# Design review: a nanobody against an Enterobacterales ADP-ribosyltransferase

The nanobody covered a mixed surface on its target, an ADP-ribosyltransferase from Enterobacterales: a helical face, several strand segments, and adjoining loops with aromatic and acidic side chains. All structures and binding outcomes described here were computed, and none was measured.

Target sequence: MTGLSACLGRSTYDELAEQMESRKGCHDDVWEVDDKVSIFYYTGDNYLQINESLREYSTNALVTKDTKIKSVADFISSALSKTKDHSYDLVFRWENDVHLDIRSVEVGNIIRYASFVSTSVDPKFTFYNSKPRKLTIKEPLGAYIADYSKCNIESELLIDKGAFFIIEHIDVKSNSIALRQLDSSELLQIKTNLINGEVA

Starting nanobody: QVQLVESGGGLVQAGGSLRLSCAASGITVSSAHMAWYRQDPGKQRALVARIFISGSTEYDDSVKGRFTISRDNAKNTVHLQMNSLKPEDTAVYYCNAVISRLDSGYWGQGTQVTVSS

Here is the predicted structure of the unmutated complex.
């Protein structure tokens, strides 16, 4: 019994594992069944609870009430750590002011998403008849997961929880923000500068 | 433009009932994950109840058996029936709509619920 099987329960795990054994996708050379199951589980209805727990933990410093959700998040992160898709220069996300208030930030600010960051490689994708704020993210460090997703029409590239981004452009008229994802070397330099009293 | 407008809040005695309504425009409530959150002063918004696109529901443990979330597709509204209210249910209640992992969703402006002993 894998740790993921214990988190999801045997019946749920066995059903998803059977589906994922027959599923073909661009990460089949690296991802084992548990990697695929964790991604598929996220892409159903469970992303709401998972991301909400990650945001809550980040602000409260306490572990989440549901240790199963925290463990599943770690399995998802493990899958994402095994591969990144570098063929996408830009990815897109749409959101309102709740998580990123355009009036409280400026170009050069560094922001952190405690949650996983779901994006689309399709610049025209949206379910809305009106458009919320568009986020354009350059140099994403994520994995294309549509092949393993419950809803593949989103053409999703998934960025791991806890990612940092720098704001490169704000366009109030078009209600858009351009971000660039920071890699680990850039983050190390920023942390070093902050310890030394320098501003990044 | 997507807009969510809450109504039905107010002052009520403990043990009483309230029915919150969330009128949606710019989205279809049957095509979104709809939820009610509460916010206490100095805290983050916390989930109270959710109804998924599929129609399945989830509730915070503290409200199970007392609160019911439902959709009225003809009026494009979501309701929270709040029964057996307790003073600890006092909070600002917000309607939330999410249709995709690709966005953070939409929020109403909130409605105050106050339960007096």
């Amino acid at each position: 019994m894998t740790g993921l099987s214990a988190c999801l329960g045997r019946s749920t795990y066995d059903e998803l594992a059977e589906q994922m054994e027959s599923r073909k996708g661009c990460h089949d050379d690296v991802w084992e069944v548990d990697d695929k199951v964790s991604i598929f589980y996220y892409t159903g209805d469970n992303y709401l609870q998972i991301n909400e727990s990650l945001r809550e933990y980040s602000t409260n410093a306490l572990v989440t009430k549901d240790t199963k959700i925290k463990s599943v998040a770690d399995f998802i992160s493990s899958a994402l750590s095994k591969t990144k898709d570098h063929s996408y220069d830009l990815v897109f996300r749409w959101e309102n002011d709740v998580h990123l208030d355009i009036r409280s930030v400026e170009v050069g600010n560094i922001i952190r998403y405690a949650s996983f960051v779901s994006t689309s490689v399709d610049p025209k994708f949206t379910f809305y008849n009106s458009k919320p704020r568009k986020l354009t993210i350059k140099e994403p460090l994520g994995a294309y997961i549509a092949d393993y997703s419950k809803c593949n029409i989103e053409s999703e590239l998934l960025i791991d929880k806890g990612a940092f981004f720098i704001i490169e452009h704000i366009d109030v008229k078009s209600n858009s923000i351009a971000l660039r994802q920071l890699d680990s070397s850039e983050l190390l330099q920023i942390k070093t500068n902050l310890i030394n009293g320098e501003v990044a | 433009q997507v807009q969510l407008v809450e109504s039905g809040g107010g002052l009520v005695q403990a043990g009483g009932s309230l029915r919150l309504s969330c009128a949606a425009s710019g989205i279809t409530v049957s095509s979104a994950h709809m939820a009610w959150y509460r916010q206490d002063p100095g805290k983050q918004r916390a989930l109270v109840a959710r109804i998924f696109i599929s129609g399945s529901t989830e509730y915070d443990d503290s409200v199970k058996g007392r609160f019911t979330i439902s959709r009225d597709n003809a009026k494009n509204t979501v309701h929270l029936q709040m029964n057996s209210l307790k003073p600890e249910d006092t909070a600002v209640y917000y309607c939330n709509a999410v249709i995709s992992r690709l966005d953070s969703g939409y929020w109403g402006q909130g409605t105050q619920v106050t339960v007096s002993s």

Numbering is sequential along each chain, not by an antibody scheme. At the start, the binder's CDR2 and nearby framework met the helical face around target Leu48, Gln49 and Glu52, while CDR3 reached target Trp94, Phe125, Tyr128 and Glu154. All mutations were in the binder, each variant being made from the running best.

## 1. p.Ser100Trp/p.Asp103Tyr

In CDR3, Ser100 lay against target Phe127 and hydrogen-bonded to Glu154, while Asp103 touched target Trp94 and Tyr128. The variant scored far below the starting design and could not be placed reliably. Added bulk may have crowded the loop, though the pair did not separate the two effects.

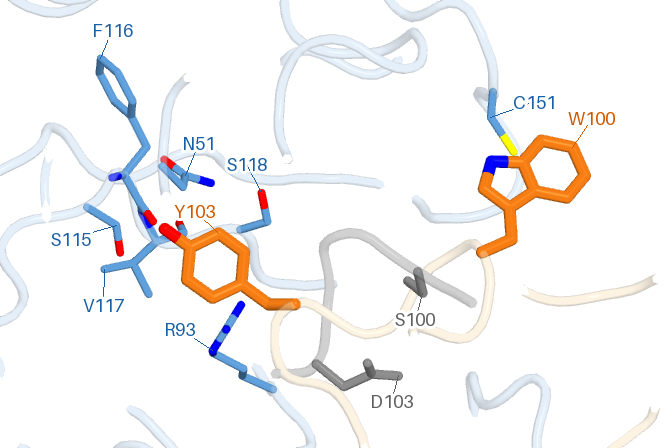
Mutations p.Ser100Trp/p.Asp103Tyr overlaid on the earlier pose near target Arg93, Phe116 and Ser118, with old side chains gray, new ones orange and target residues blue. Each close-up shows one of several predicted models, with close polar atoms joined by dashes; only those that persist from model to model count as bonds in the text.

## 2. p.Thr28Pro/p.Phe52Tyr

Thr28 in CDR1 had no persistent target contact, and Phe52 in CDR2 rested on target Asp45 and Leu48. This variant was predicted to bind better and became the running best. Pro28 now touched target Tyr128, and Tyr52 kept the phenylalanine's partners. Proline may have steadied CDR1, and a hydroxyl may have suited the partly polar helical face, but neither was tested alone.

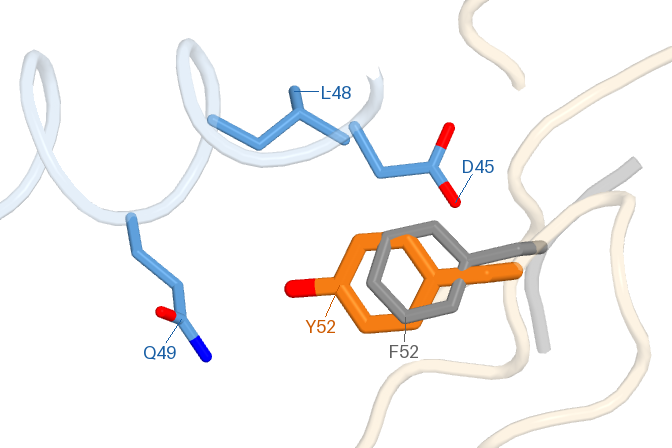
Mutation p.Phe52Tyr beside target Asp45, Leu48 and Gln49.

## 3. p.Gly26Met/p.Arg101Trp

Gly26 in CDR1 only grazed target Tyr128. Arg101 in CDR3 lay against target Tyr42, Thr43 and Tyr47, hydrogen-bonded to Thr43, Arg93 and Ser149, and formed salt bridges with Glu154 and Glu156. The pair was computed to be strongly unfavorable, with no dependable binding geometry. Tryptophan cannot balance those carboxylates, so losing the arginine was the likelier cause.

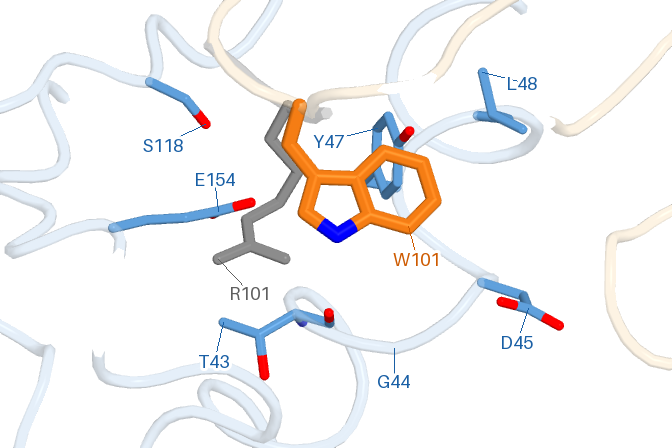
Mutation p.Arg101Trp superimposed on the earlier pose, with target Thr43, Tyr47 and Glu154.

## 4. p.Ile27Arg/p.Leu102Asp

Ile27 in CDR1 touched target Tyr128. Leu102 in CDR3 shared a backbone hydrogen bond with target Trp94 and sat among Ser118, Thr119, Ser120, Phe125 and Glu154. Predicted binding was far worse, and the complex was left uncertain. Burying a carboxylate beside target Glu154 was probably costly, although the new CDR1 charge may have contributed.

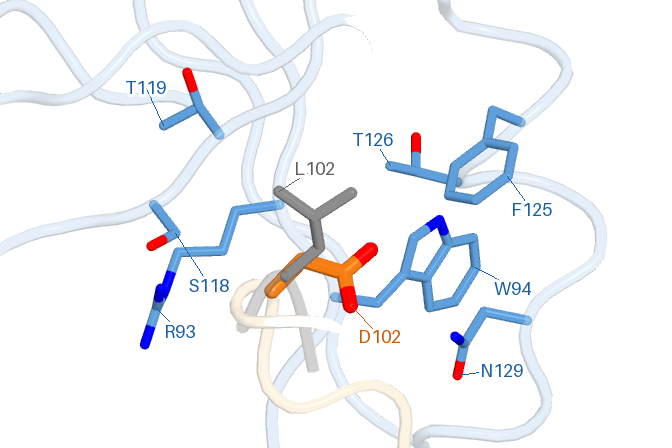
Mutation p.Leu102Asp with target Trp94, Ser118, Thr119 and Phe125.

## 5. p.Ser54Leu/p.Arg101Tyr

Ser54 in CDR2 brushed target Asp45, while Arg101 bridged target Glu154 and Glu156. The variant scored far below the running best and gave no trustworthy pose. Like tryptophan, tyrosine put a neutral ring where a flexible cation had been, suggesting that aromatic packing could not replace the salt bridges.

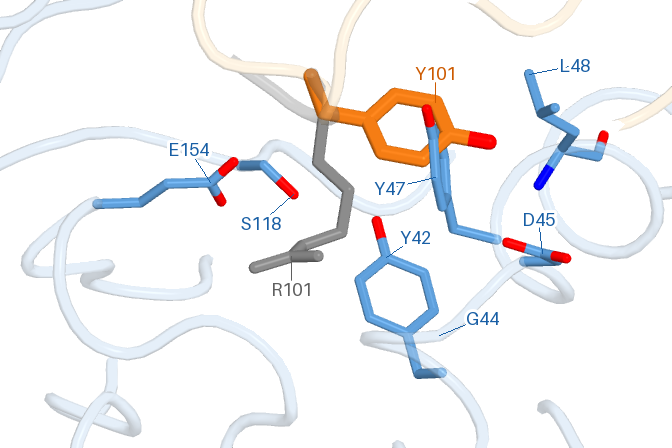
Mutation p.Arg101Tyr laid over the earlier pose near target Tyr42, Tyr47 and Glu154.

## 6. p.Glu58Ser/p.Ser100Pro

Glu58 in CDR2 hydrogen-bonded to target Gln49, as Ser100 did to target Glu154. Replacing both was computed to be highly unfavorable, and no clear placement emerged. Proline removes the hydroxyl and constrains the backbone, while the shorter Ser58 might not reach its partner; either could have mattered.

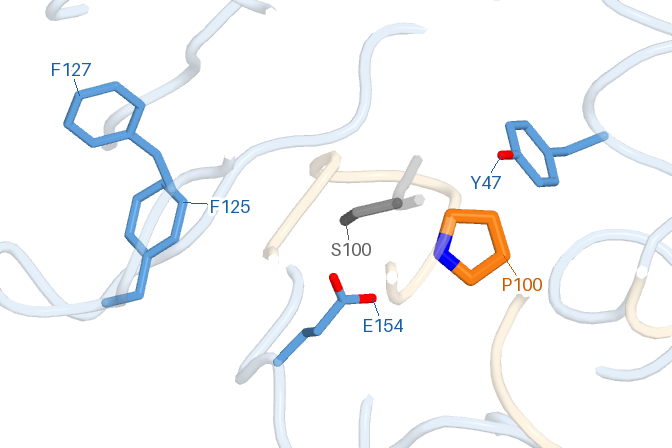
Mutation p.Ser100Pro among target Tyr47, Phe125, Phe127 and Glu154.

## 7. p.Ser100Trp

Here Ser100, which contacted target Phe127 and Glu154, was changed alone. The variant was predicted to bind far worse, with no reliable contacts to inspect. The indole probably did not fit where a small hydroxyl had bonded. This mutation could account for the first variant's result, leaving the effect of p.Asp103Tyr unknown.

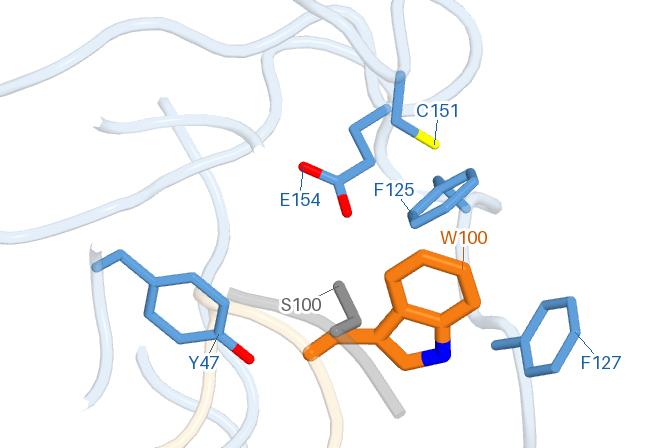
Mutation p.Ser100Trp with target Tyr47, Phe127, Cys151 and Glu154.

## 8. p.Arg101Leu/p.Leu102Val

Arg101 occupied the target's acidic site, and Leu102 filled the neighboring pocket by target Ser118 and Phe125. The variant scored below the running best and adopted a different pose. Leu101 took over the pocket and the backbone bond to target Trp94, while Val102 moved against target Trp94 and Phe127. The loop seemed to have slipped by one residue, plausibly because its charged anchor was gone.

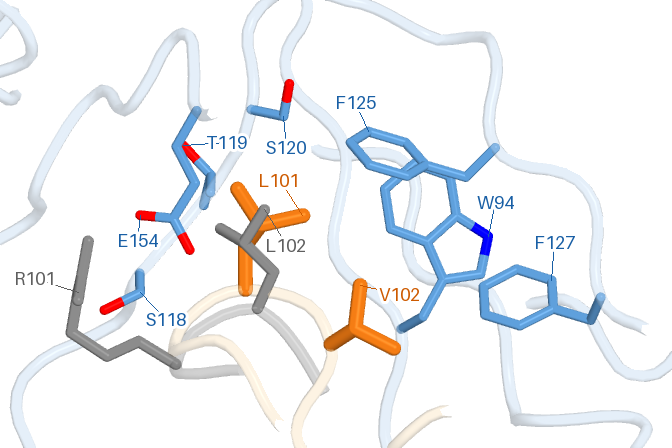
Mutations p.Arg101Leu/p.Leu102Val near target Trp94, Ser120, Phe125 and Phe127.

## 9. p.Pro28Ile/p.Ser54Asp

Pro28 rested on target Tyr128, and Ser54 made only glancing contact with target Asp45. The combination was computed to be unfavorable, and its pose was uncertain. Repulsion between the aspartates was one possible reason, and loss of proline's rigidity another.

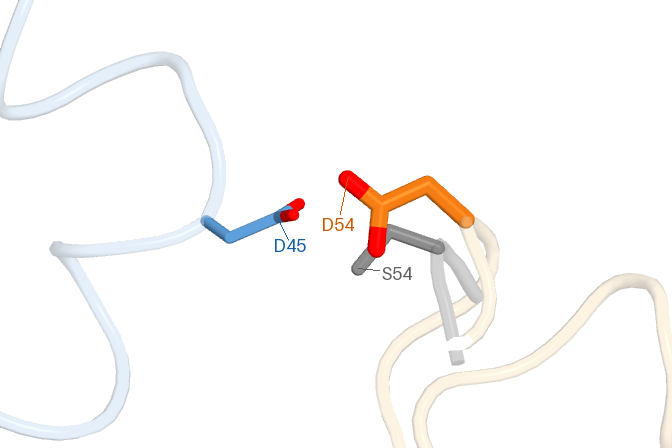
Mutation p.Ser54Asp beside target Asp45.

## 10. p.Arg101Asn/p.Leu102Asp

Arg101 paired with target Glu154 and Glu156, and Leu102 also lay against target Glu154. The variant scored far below the running best, without a convincing bound arrangement. These two positions together went from positive to negative, which probably set them against the target's glutamates.

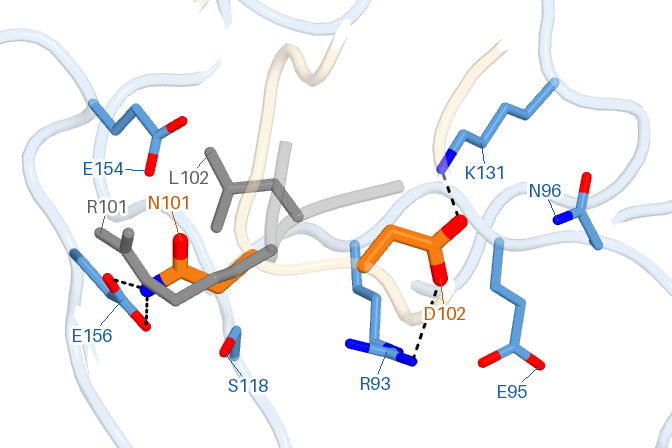
Mutations p.Arg101Asn/p.Leu102Asp with target Arg93, Ser118, Glu154 and Glu156.

## 11. p.Ile99Val/p.Leu102Phe

Ile99 in CDR3 touched target Phe127 and Tyr128, while Leu102 held the pocket and the backbone bond to target Trp94. The variant was predicted to bind worse. Val99 kept both aromatic partners. Phe102 reached target Glu156 but lost Phe125 and the Trp94 bond. Binder Arg101 gained contact with target Ser118, but Ser100 lost its bond to target Glu154. The ring was probably too large to let the loop sit as before.

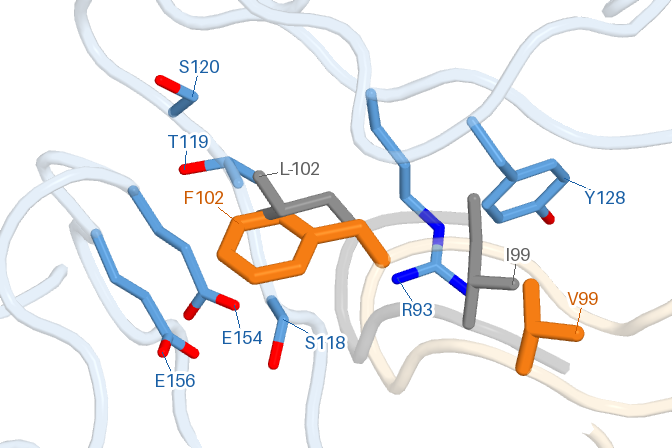
Mutations p.Ile99Val/p.Leu102Phe near target Ser118, Tyr128, Glu154 and Glu156.

## 12. p.Ser100Gly

This mutation removed the side chain of Ser100, next to target Phe127 and Glu154. It scored below the running best. Gly100 made a backbone hydrogen bond to target Tyr47 in place of those contacts. Binder Arg101 gained packing against target Glu156, while Ser104 lost its backbone bond to target Trp94. Small size alone seemed insufficient: serine likely helped by bonding and by limiting loop flexibility.

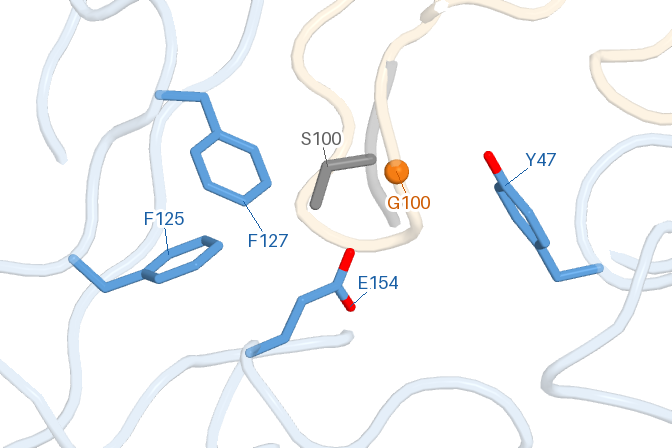
Mutation p.Ser100Gly with target Tyr47, Phe125, Phe127 and Glu154.

## 13. p.Tyr52Trp/p.Tyr106Arg

Tyr52 lay on target Asp45 and Leu48, and Tyr106, at the end of CDR3, touched and hydrogen-bonded to target Ser130. The pair was computed to be very unfavorable and could not be positioned with confidence. Tryptophan may have crowded the helical face, or arginine may have been unwelcome near target Lys131; no contacts were available to decide.

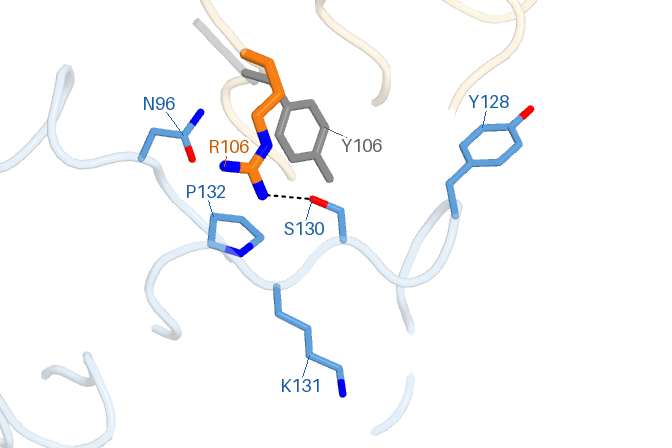
Mutation p.Tyr106Arg near target Tyr128, Ser130, Lys131 and Pro132.

## 14. p.Ser104Ile

Ser104 in CDR3 hydrogen-bonded to the backbones of target Trp94 and Asn96 and touched Glu95 and Ala200. This single change was predicted to make binding far worse, and no credible pose resulted. A branched, nonpolar side chain probably prevented the close, polar approach to the target backbone.

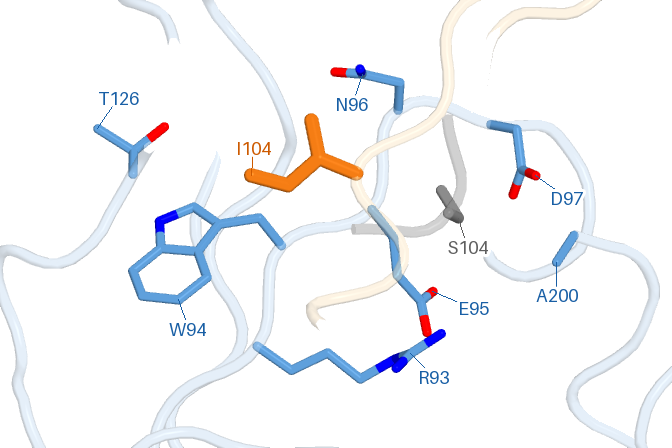
Mutation p.Ser104Ile overlaid on the earlier pose beside target Trp94, Glu95, Asn96 and Ala200.

## 15. p.His33Asn/p.Leu102Val

His33 in CDR1 contacted target Asp45 and Leu48, and Leu102 occupied the pocket by target Phe125. The variant scored far above the running best and replaced it.

Asn33 kept only target Leu48. Val102 retained the pocket contacts and backbone bond, and added packing against target Trp94. Binder Arg101 exchanged its hydrogen bond to target Ser149 for one to the Cys151 backbone and settled against Glu156. Compact, beta-branched valine may have suited the strand-like pairing. It had also appeared in variant 8, but without the arginine that presumably kept the loop in register. Its contribution was not separated from that of Asn33.

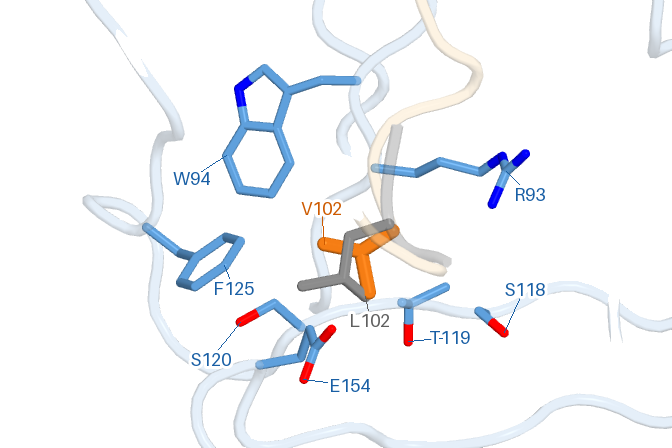
Mutation p.Leu102Val among target Trp94, Ser118, Thr119, Ser120 and Phe125.

## 16. p.Ile99Tyr

Ile99 lay against target Phe127 and Tyr128. Tyrosine was computed to be favorable and was carried forward. It kept both partners and added target Phe125, which binder Ser100 now touched too. Binder Arg50 regained a salt bridge to target Glu52, while binder Tyr52 lost contact with target Leu48. The ring likely covered the target's aromatic loop more fully than isoleucine had.

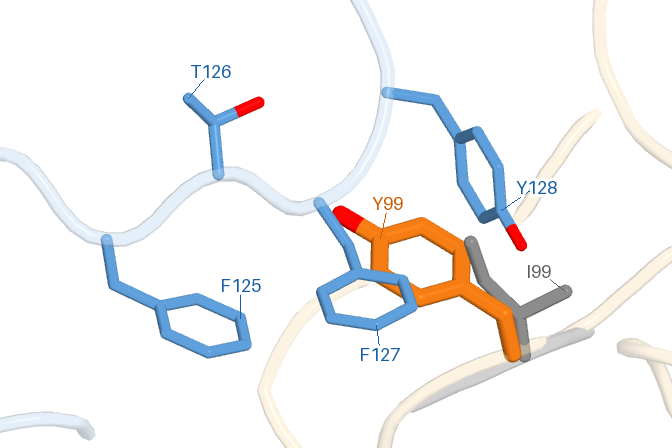
Mutation p.Ile99Tyr against target Phe125, Thr126, Phe127 and Tyr128.

## The best design and what this target wants

Variant 16 was the overall best. It carried p.Thr28Pro/p.His33Asn/p.Phe52Tyr/p.Ile99Tyr/p.Leu102Val and was predicted to bind far better than the start, with a confidently modelled interface.

Final sequence: QVQLVESGGGLVQAGGSLRLSCAASGIPVSSANMAWYRQDPGKQRALVARIYISGSTEYDDSVKGRFTISRDNAKNTVHLQMNSLKPEDTAVYYCNAVYSRVDSGYWGQGTQVTVSS

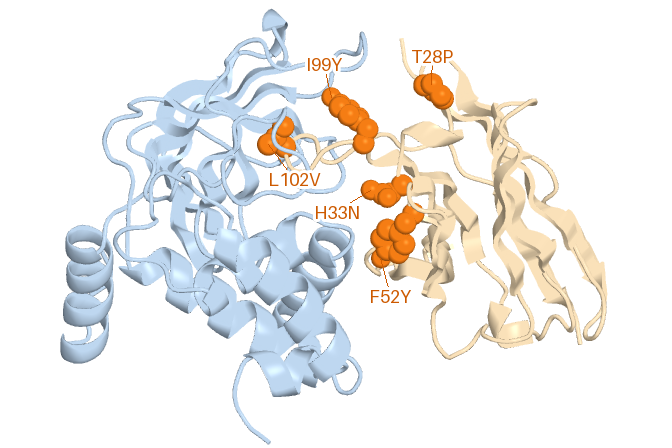
The whole final complex, with the target pale blue, the binder pale orange and side chains that differ from the start as orange spheres.

The predictions favored a closely fitted CDR3: an aromatic residue at binder position 99 against the target's aromatic loop, serine at 100 bonding to target Glu154, and arginine at 101 pairing with target Glu154 and Glu156. They also favored a compact aliphatic residue at 102 and a small polar one at 104, both making backbone bonds to target Trp94. Around this core, binder Pro28 and Tyr106 met target Tyr128 and Ser130, respectively, while binder Asn33, Tyr37, Arg50, Tyr52 and Glu58 covered the helical face.

Single mutations showed that the predictions disfavored tryptophan or glycine at binder position 100 and isoleucine at 104. Paired mutations argued, less directly, against replacing Arg101 or putting an acidic or aromatic side chain at 102.